The binder covers a largely helical surface on a bacterial response regulatory domain-containing protein, where aromatic side chains lie among lysines and glutamates beside an acidic loop. All structures and outcomes described here were computed, and none was tested experimentally.

Target sequence: MNTQRKTKKTKILIVDDDFDYLLQQKLILEAEGHEVITAENESQAKEIINTQDFDLAIVDLMMEDMDSGFILSYEIKKKHPLTPVIIVTAVKSQTGFSFESITQEEKKWIKADLILAKPVRAEQILKEIQKLQAA

Starting antibody Fv: VH: EVQLVQSGAEVKKPGSSVKVSCKASGGNFGDYFISWVRQAPGQGLEWMGVIAPIFGDTNYAQKFQGRVTITADESTSTAYMELSSLRSEDTAVYYCARSEDDSPSGAFEYWGQGTLVTVSS VL: NFMLTQPHSVSESPGKTVTISCTRSSGSFRGGYLQWYQQRPGSAPTTVIYEGSKRPSGVPDRFSGSIDSSSNSASLTISGLKTEDEADYYCQSRERIFLRPVFGGGTKLTVL

Binder residues are marked HC (heavy chain) or LC (light chain) and numbered sequentially along each chain; unmarked residues belong to the target. At the start, the HC loops gathered around Tyr74, Lys78 and Trp109, while CDR-L3 reached Asp67, Phe70 and Glu106.

## Design 1

LC R94T, F98L and L99D gave a design expected to be a much weaker binder than the start. In CDR-L3, LC Arg94 had formed a salt bridge with Asp67, LC Phe98 had nestled among Phe97, Ile102, Glu106 and Ile110, and LC Leu99 had rested on Phe70. The variant could not be placed reliably, so lost charge pairing and poorer nonpolar packing are only possible causes.

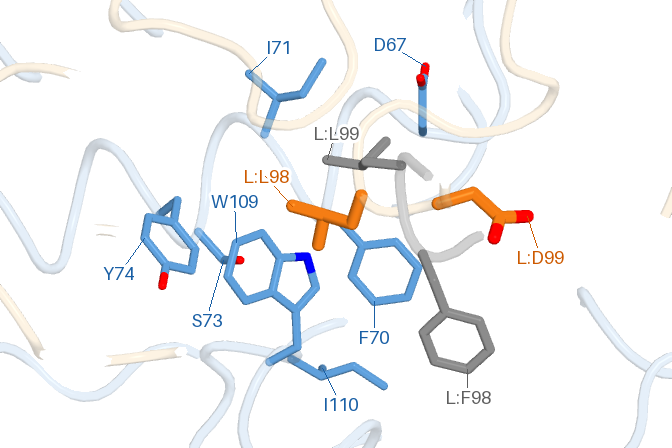
LC F98L and L99D overlaid on the earlier pose near target Phe70 and Trp109, with old side chains gray, new ones orange and target residues blue. Here and below, any dashes link polar atoms that lie close in one sampled model; some don't hold up in repeat predictions, and the text doesn't count them.

## Design 2

With LC L99R alone, the design was expected to bind about as well as the start. The leucine had touched Phe70, whereas the arginine lay against Trp109. HC Ala52 and HC Thr58 gained contacts with that tryptophan as HC Pro104 and LC Phe98 lost theirs, perhaps an even trade. The mutation was not kept.

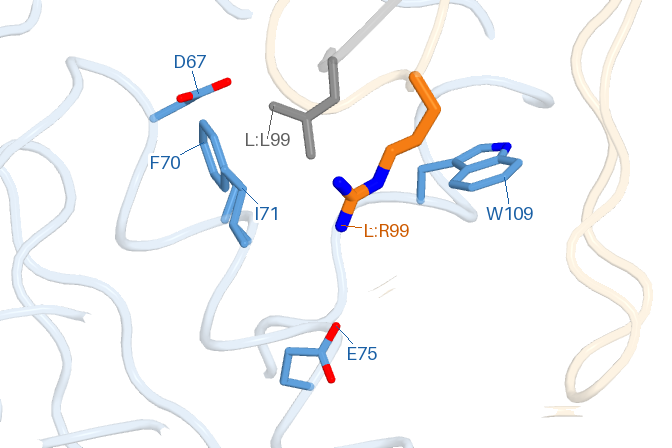
LC L99R beside target Phe70, Ile71 and Trp109.

## Design 3

A weaker binder was expected from LC F98M with L99I. LC Phe98 had supplied both aromatic packing and a backbone hydrogen bond to Trp109, and LC Leu99 had met Phe70. Both replacements remained hydrophobic, which suggests that shape matters in CDR-L3, although their contacts were uncertain.

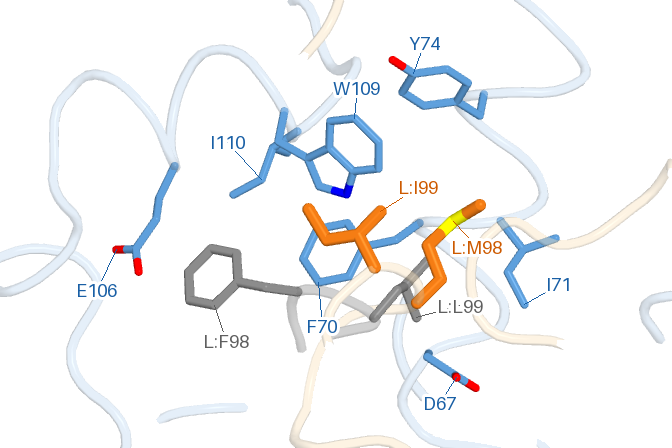
LC F98M and L99I overlaid on the earlier pose near target Phe70, Trp109 and Ile110.

## Design 4

HC F55S with LC R94G was expected to make a much weaker binder. The HC Phe55 ring in CDR-H2 had lain against Tyr74, Lys77, Lys78 and Lys111; lysines offer long nonpolar stems that suit such a ring. Serine cannot fill that space, nor can glycine replace the LC Arg94 salt bridge to Asp67. No dependable pose emerged, and either loss could be responsible.

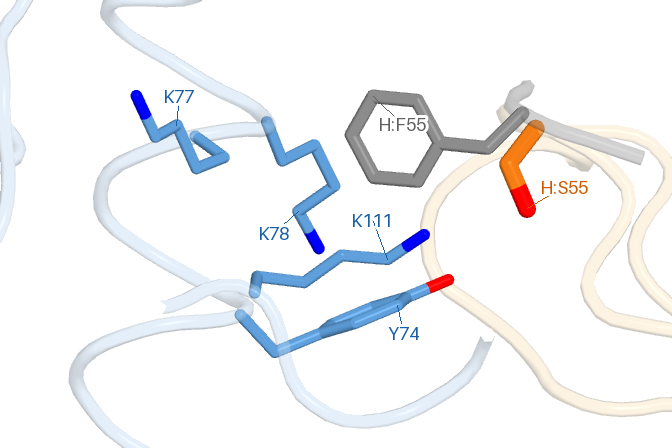
HC F55S among target Tyr74, Lys77, Lys78 and Lys111.

## Design 5

The combination of HC F33D, T58R and D101W was expected to be a weaker binder. HC Phe33 in CDR-H1 had contacted Tyr74 and Trp109, HC Thr58 had hydrogen-bonded to Glu105, and HC Asp101 had only grazed Glu75 and Lys78. Putting a carboxylate against aromatic rings was plausibly costly, but the new contacts could not be established.

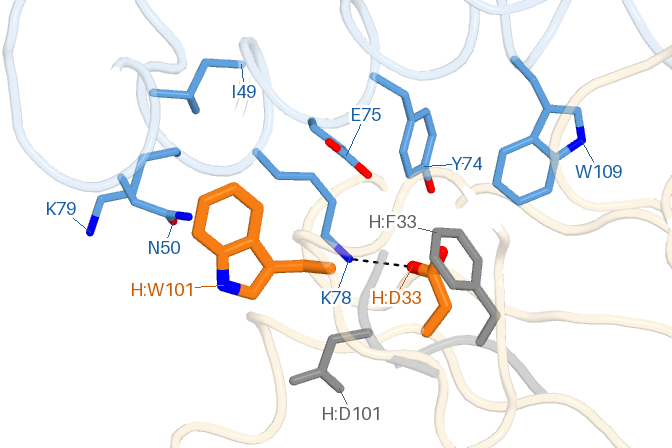
HC D101W and F33D near target Tyr74, Glu75, Lys78 and Trp109.

## Design 6

HC V50N and D101P, together with LC R94N, were also expected to weaken binding. HC Val50 had pressed against Trp109, HC Asp101 had sat at the edge of Glu75 and Lys78, and LC Arg94 had paired with Asp67. The asparagines may have sacrificed packing and charge, and proline may have constrained CDR-H3, but the pose was too uncertain to tell.

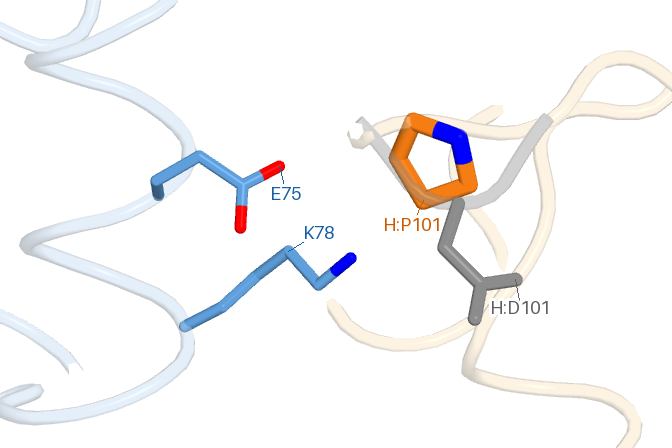
HC D101P overlaid on the earlier pose beside target Glu75 and Lys78.

## Design 7

Pairing HC F33W with F55Q produced what was expected to be a much weaker binder. Both phenylalanines had bordered Tyr74. Tryptophan may have been too bulky beside Tyr74 and Trp109, or glutamine too polar for the lysine stems. The variant had no trustworthy placement, but the result echoed Design 4, which also removed HC Phe55.

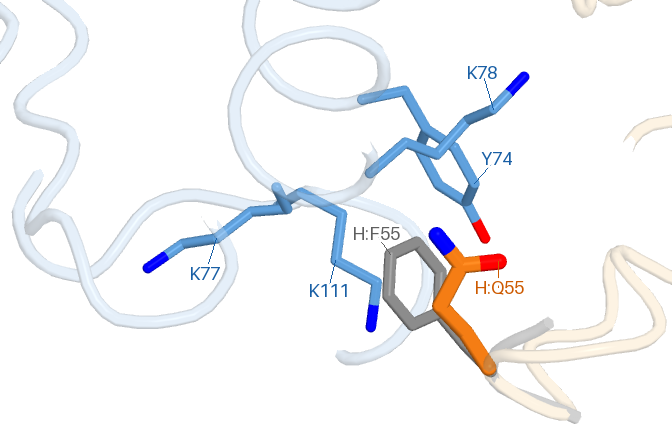
HC F55Q overlaid on the earlier pose among target Tyr74, Lys77, Lys78 and Lys111.

## Design 8

HC D102E with LC I97S left expected binding essentially unchanged. The longer acid in CDR-H3 preserved the salt bridge to Lys46. LC Ser97 gave up the isoleucine's packing against Phe70, Val91 and Phe97 but hydrogen-bonded to Glu106, which may have compensated. The start remained the best design so far.

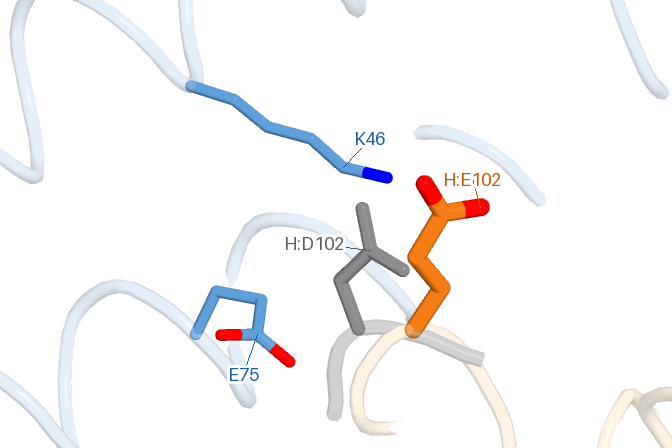
HC D102E beside target Lys46 and Glu75.

## Design 9

On its own, HC D102E was expected to give a weaker binder. The aspartate had paired with Lys46, but the glutamate's partners could not be assigned with confidence. Comparison with Design 8 suggests that even an extra methylene, with no change in charge, is tolerated only in some surroundings.

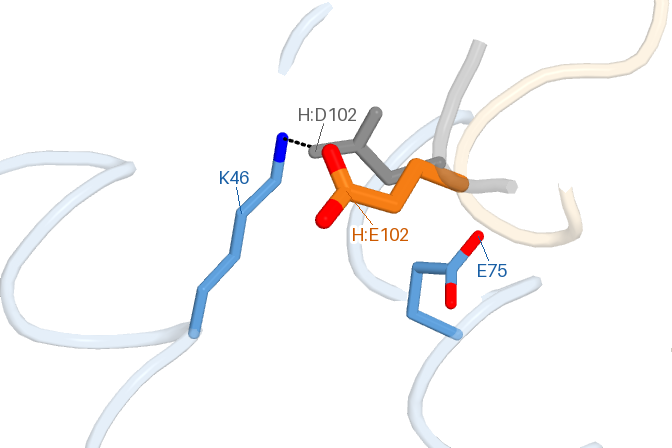
HC D102E with target Lys46 and Glu75.

## Design 10

HC D102E combined with P104F was expected to be a stronger binder than the start. HC Pro104 had touched Trp109, whereas the phenylalanine settled against Ile71 and Tyr74. HC Glu102 only brushed Lys46 and Glu75, and HC Asp31 gained a salt bridge to Lys78. The difference from Design 9 points to the phenylalanine, probably because its ring covered more of the helix's nonpolar face. Both mutations were carried forward.

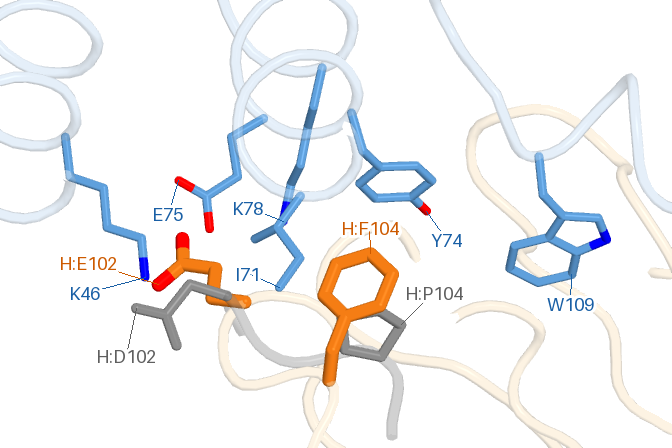
HC D102E and P104F near target Lys46, Ile71, Tyr74 and Trp109.

## Design 11

Adding LC G32K was expected to make a stronger binder still. The CDR-L1 glycine had made no lasting contact, while the lysine reached Asp65 and formed a salt bridge. LC Phe98 also shifted from Phe97 to Phe70. A long, positive side chain likely suited the target's acidic loop, and this became the best design so far.

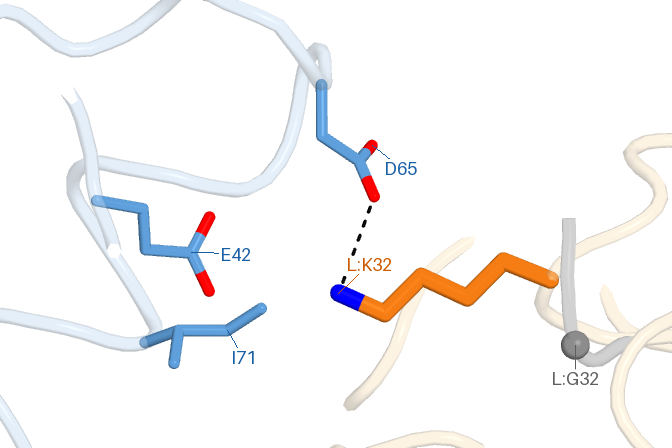
LC G32K near target Glu42, Asp65 and Ile71.

## Design 12

HC I54V and D101T with LC I97S yielded a design expected to be a weaker binder than Design 11. HC Val54 still touched Lys78. HC Thr101 exchanged a salt bridge with Lys78 for hydrogen bonds to Glu75 and Lys78 and contact with Tyr74. LC Ser97 stayed against Asp67 but lost the isoleucine's contact with Ile71. Elsewhere, LC Arg30 lost its salt bridges to Asp65 and Asp67. These losses may have outweighed the new hydrogen bonds, and the mutations were dropped.

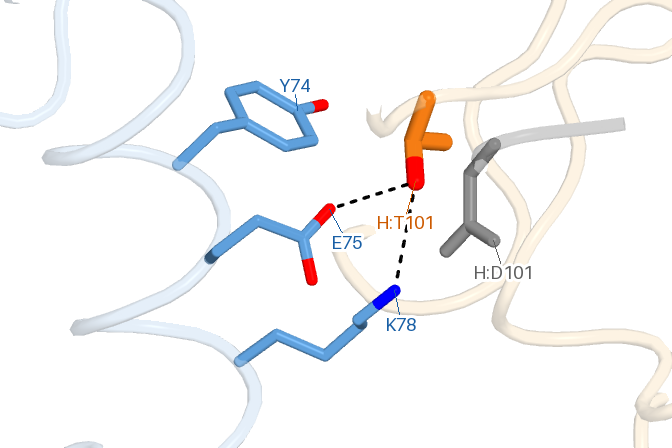
HC D101T beside target Tyr74, Glu75 and Lys78.

## Design 13

A stronger binder than Design 11 was expected from HC D101L and S103G with LC P101A. HC Leu101 replaced the salt bridge to Lys78 with packing against Tyr74 and Lys78. HC Gly103 made a backbone hydrogen bond to Glu75, where serine had had no persistent contact. LC position 101 held no steady contact before or after. CDR-H3 apparently fitted the helix better, and all three mutations were kept.

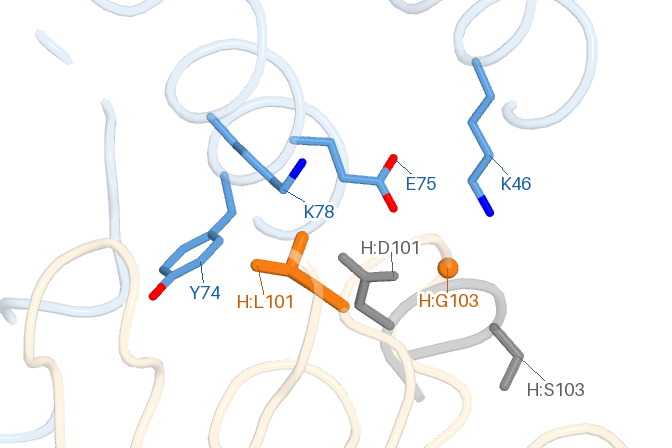
HC D101L and S103G near target Tyr74, Glu75 and Lys78.

## Design 14

The reversion HC G103S was expected to be a much weaker binder than Design 13. The backbone hydrogen bond to Glu75 disappeared, as did the packing of HC Phe104 against Trp109 and HC Asp31 against Lys78. This single change showed the glycine's importance in this loop, probably because it permits a backbone shape or close approach that serine hinders. Glycine was retained.

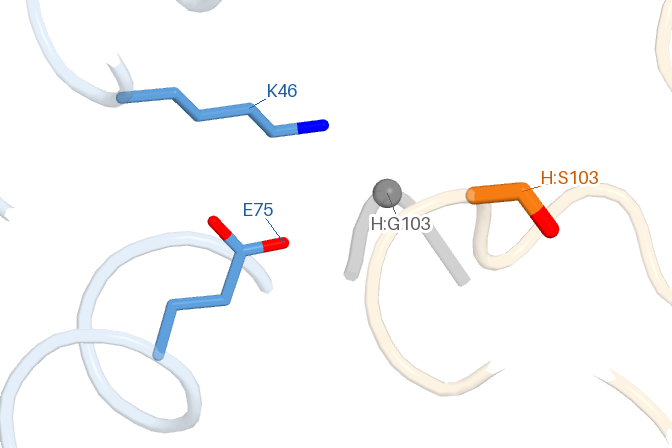
HC G103S near target Lys46 and Glu75.

## Design 15

After LC R96N, expected binding was about the same as for the best design so far. The CDR-L3 arginine had leaned against Asp67, while the asparagine found no stable partner. That contact seems to have contributed little, and the mutation was not adopted.

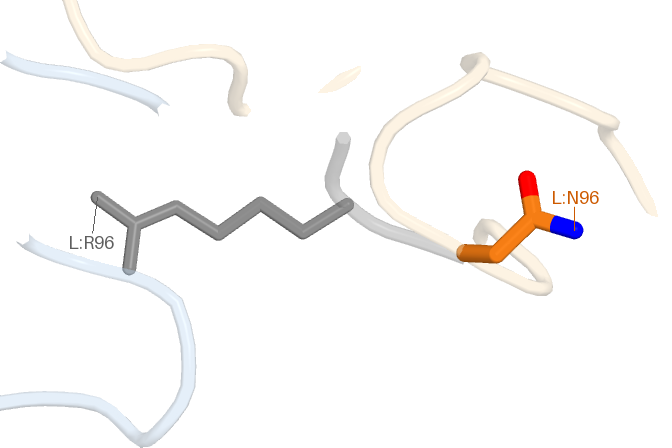
LC R96N, with the old binder overlaid on the new pose and no target residue close enough to draw.

## The final design

Design 13 was the best overall and was expected to be a much stronger binder than the start. It carried HC D101L, D102E, S103G and P104F with LC G32K and P101A, and its interface was predicted with confidence.

Final sequence: VH: EVQLVQSGAEVKKPGSSVKVSCKASGGNFGDYFISWVRQAPGQGLEWMGVIAPIFGDTNYAQKFQGRVTITADESTSTAYMELSSLRSEDTAVYYCARSELEGFSGAFEYWGQGTLVTVSS VL: NFMLTQPHSVSESPGKTVTISCTRSSGSFRGKYLQWYQQRPGSAPTTVIYEGSKRPSGVPDRFSGSIDSSSNSASLTISGLKTEDEADYYCQSRERIFLRAVFGGGTKLTVL

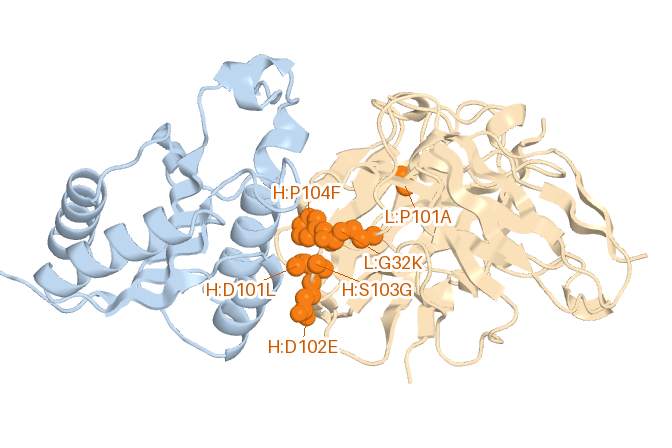
The final complex, with the target pale blue, the binder pale orange and side chains that differ from the start as orange spheres.

The predictions favor nonpolar cover over Ile71, Tyr74, Trp109 and the stem of Lys78. In CDR-H3, that meant an aromatic ring at HC 104 beside a glycine at HC 103 whose backbone reached Glu75. Leucine at HC 101 fitted this pattern but was never tested alone. HC Phe33, HC Val50, HC Phe55 and LC Phe98 completed the core and appear worth preserving, though each was only replaced alongside other mutations.

Around that core, the predictions favor complementary charges, most clearly lysine at LC 32 facing Asp65. HC Asp31, HC Asp57 and LC Arg100 likewise paired with Lys78, Lys111 and Glu106, while LC 96 and LC 99 each tolerated a substitution. The predictions argue against making the core smaller or more polar, restoring serine at HC 103, or assuming that a conservative swap such as HC D102E is harmless by itself.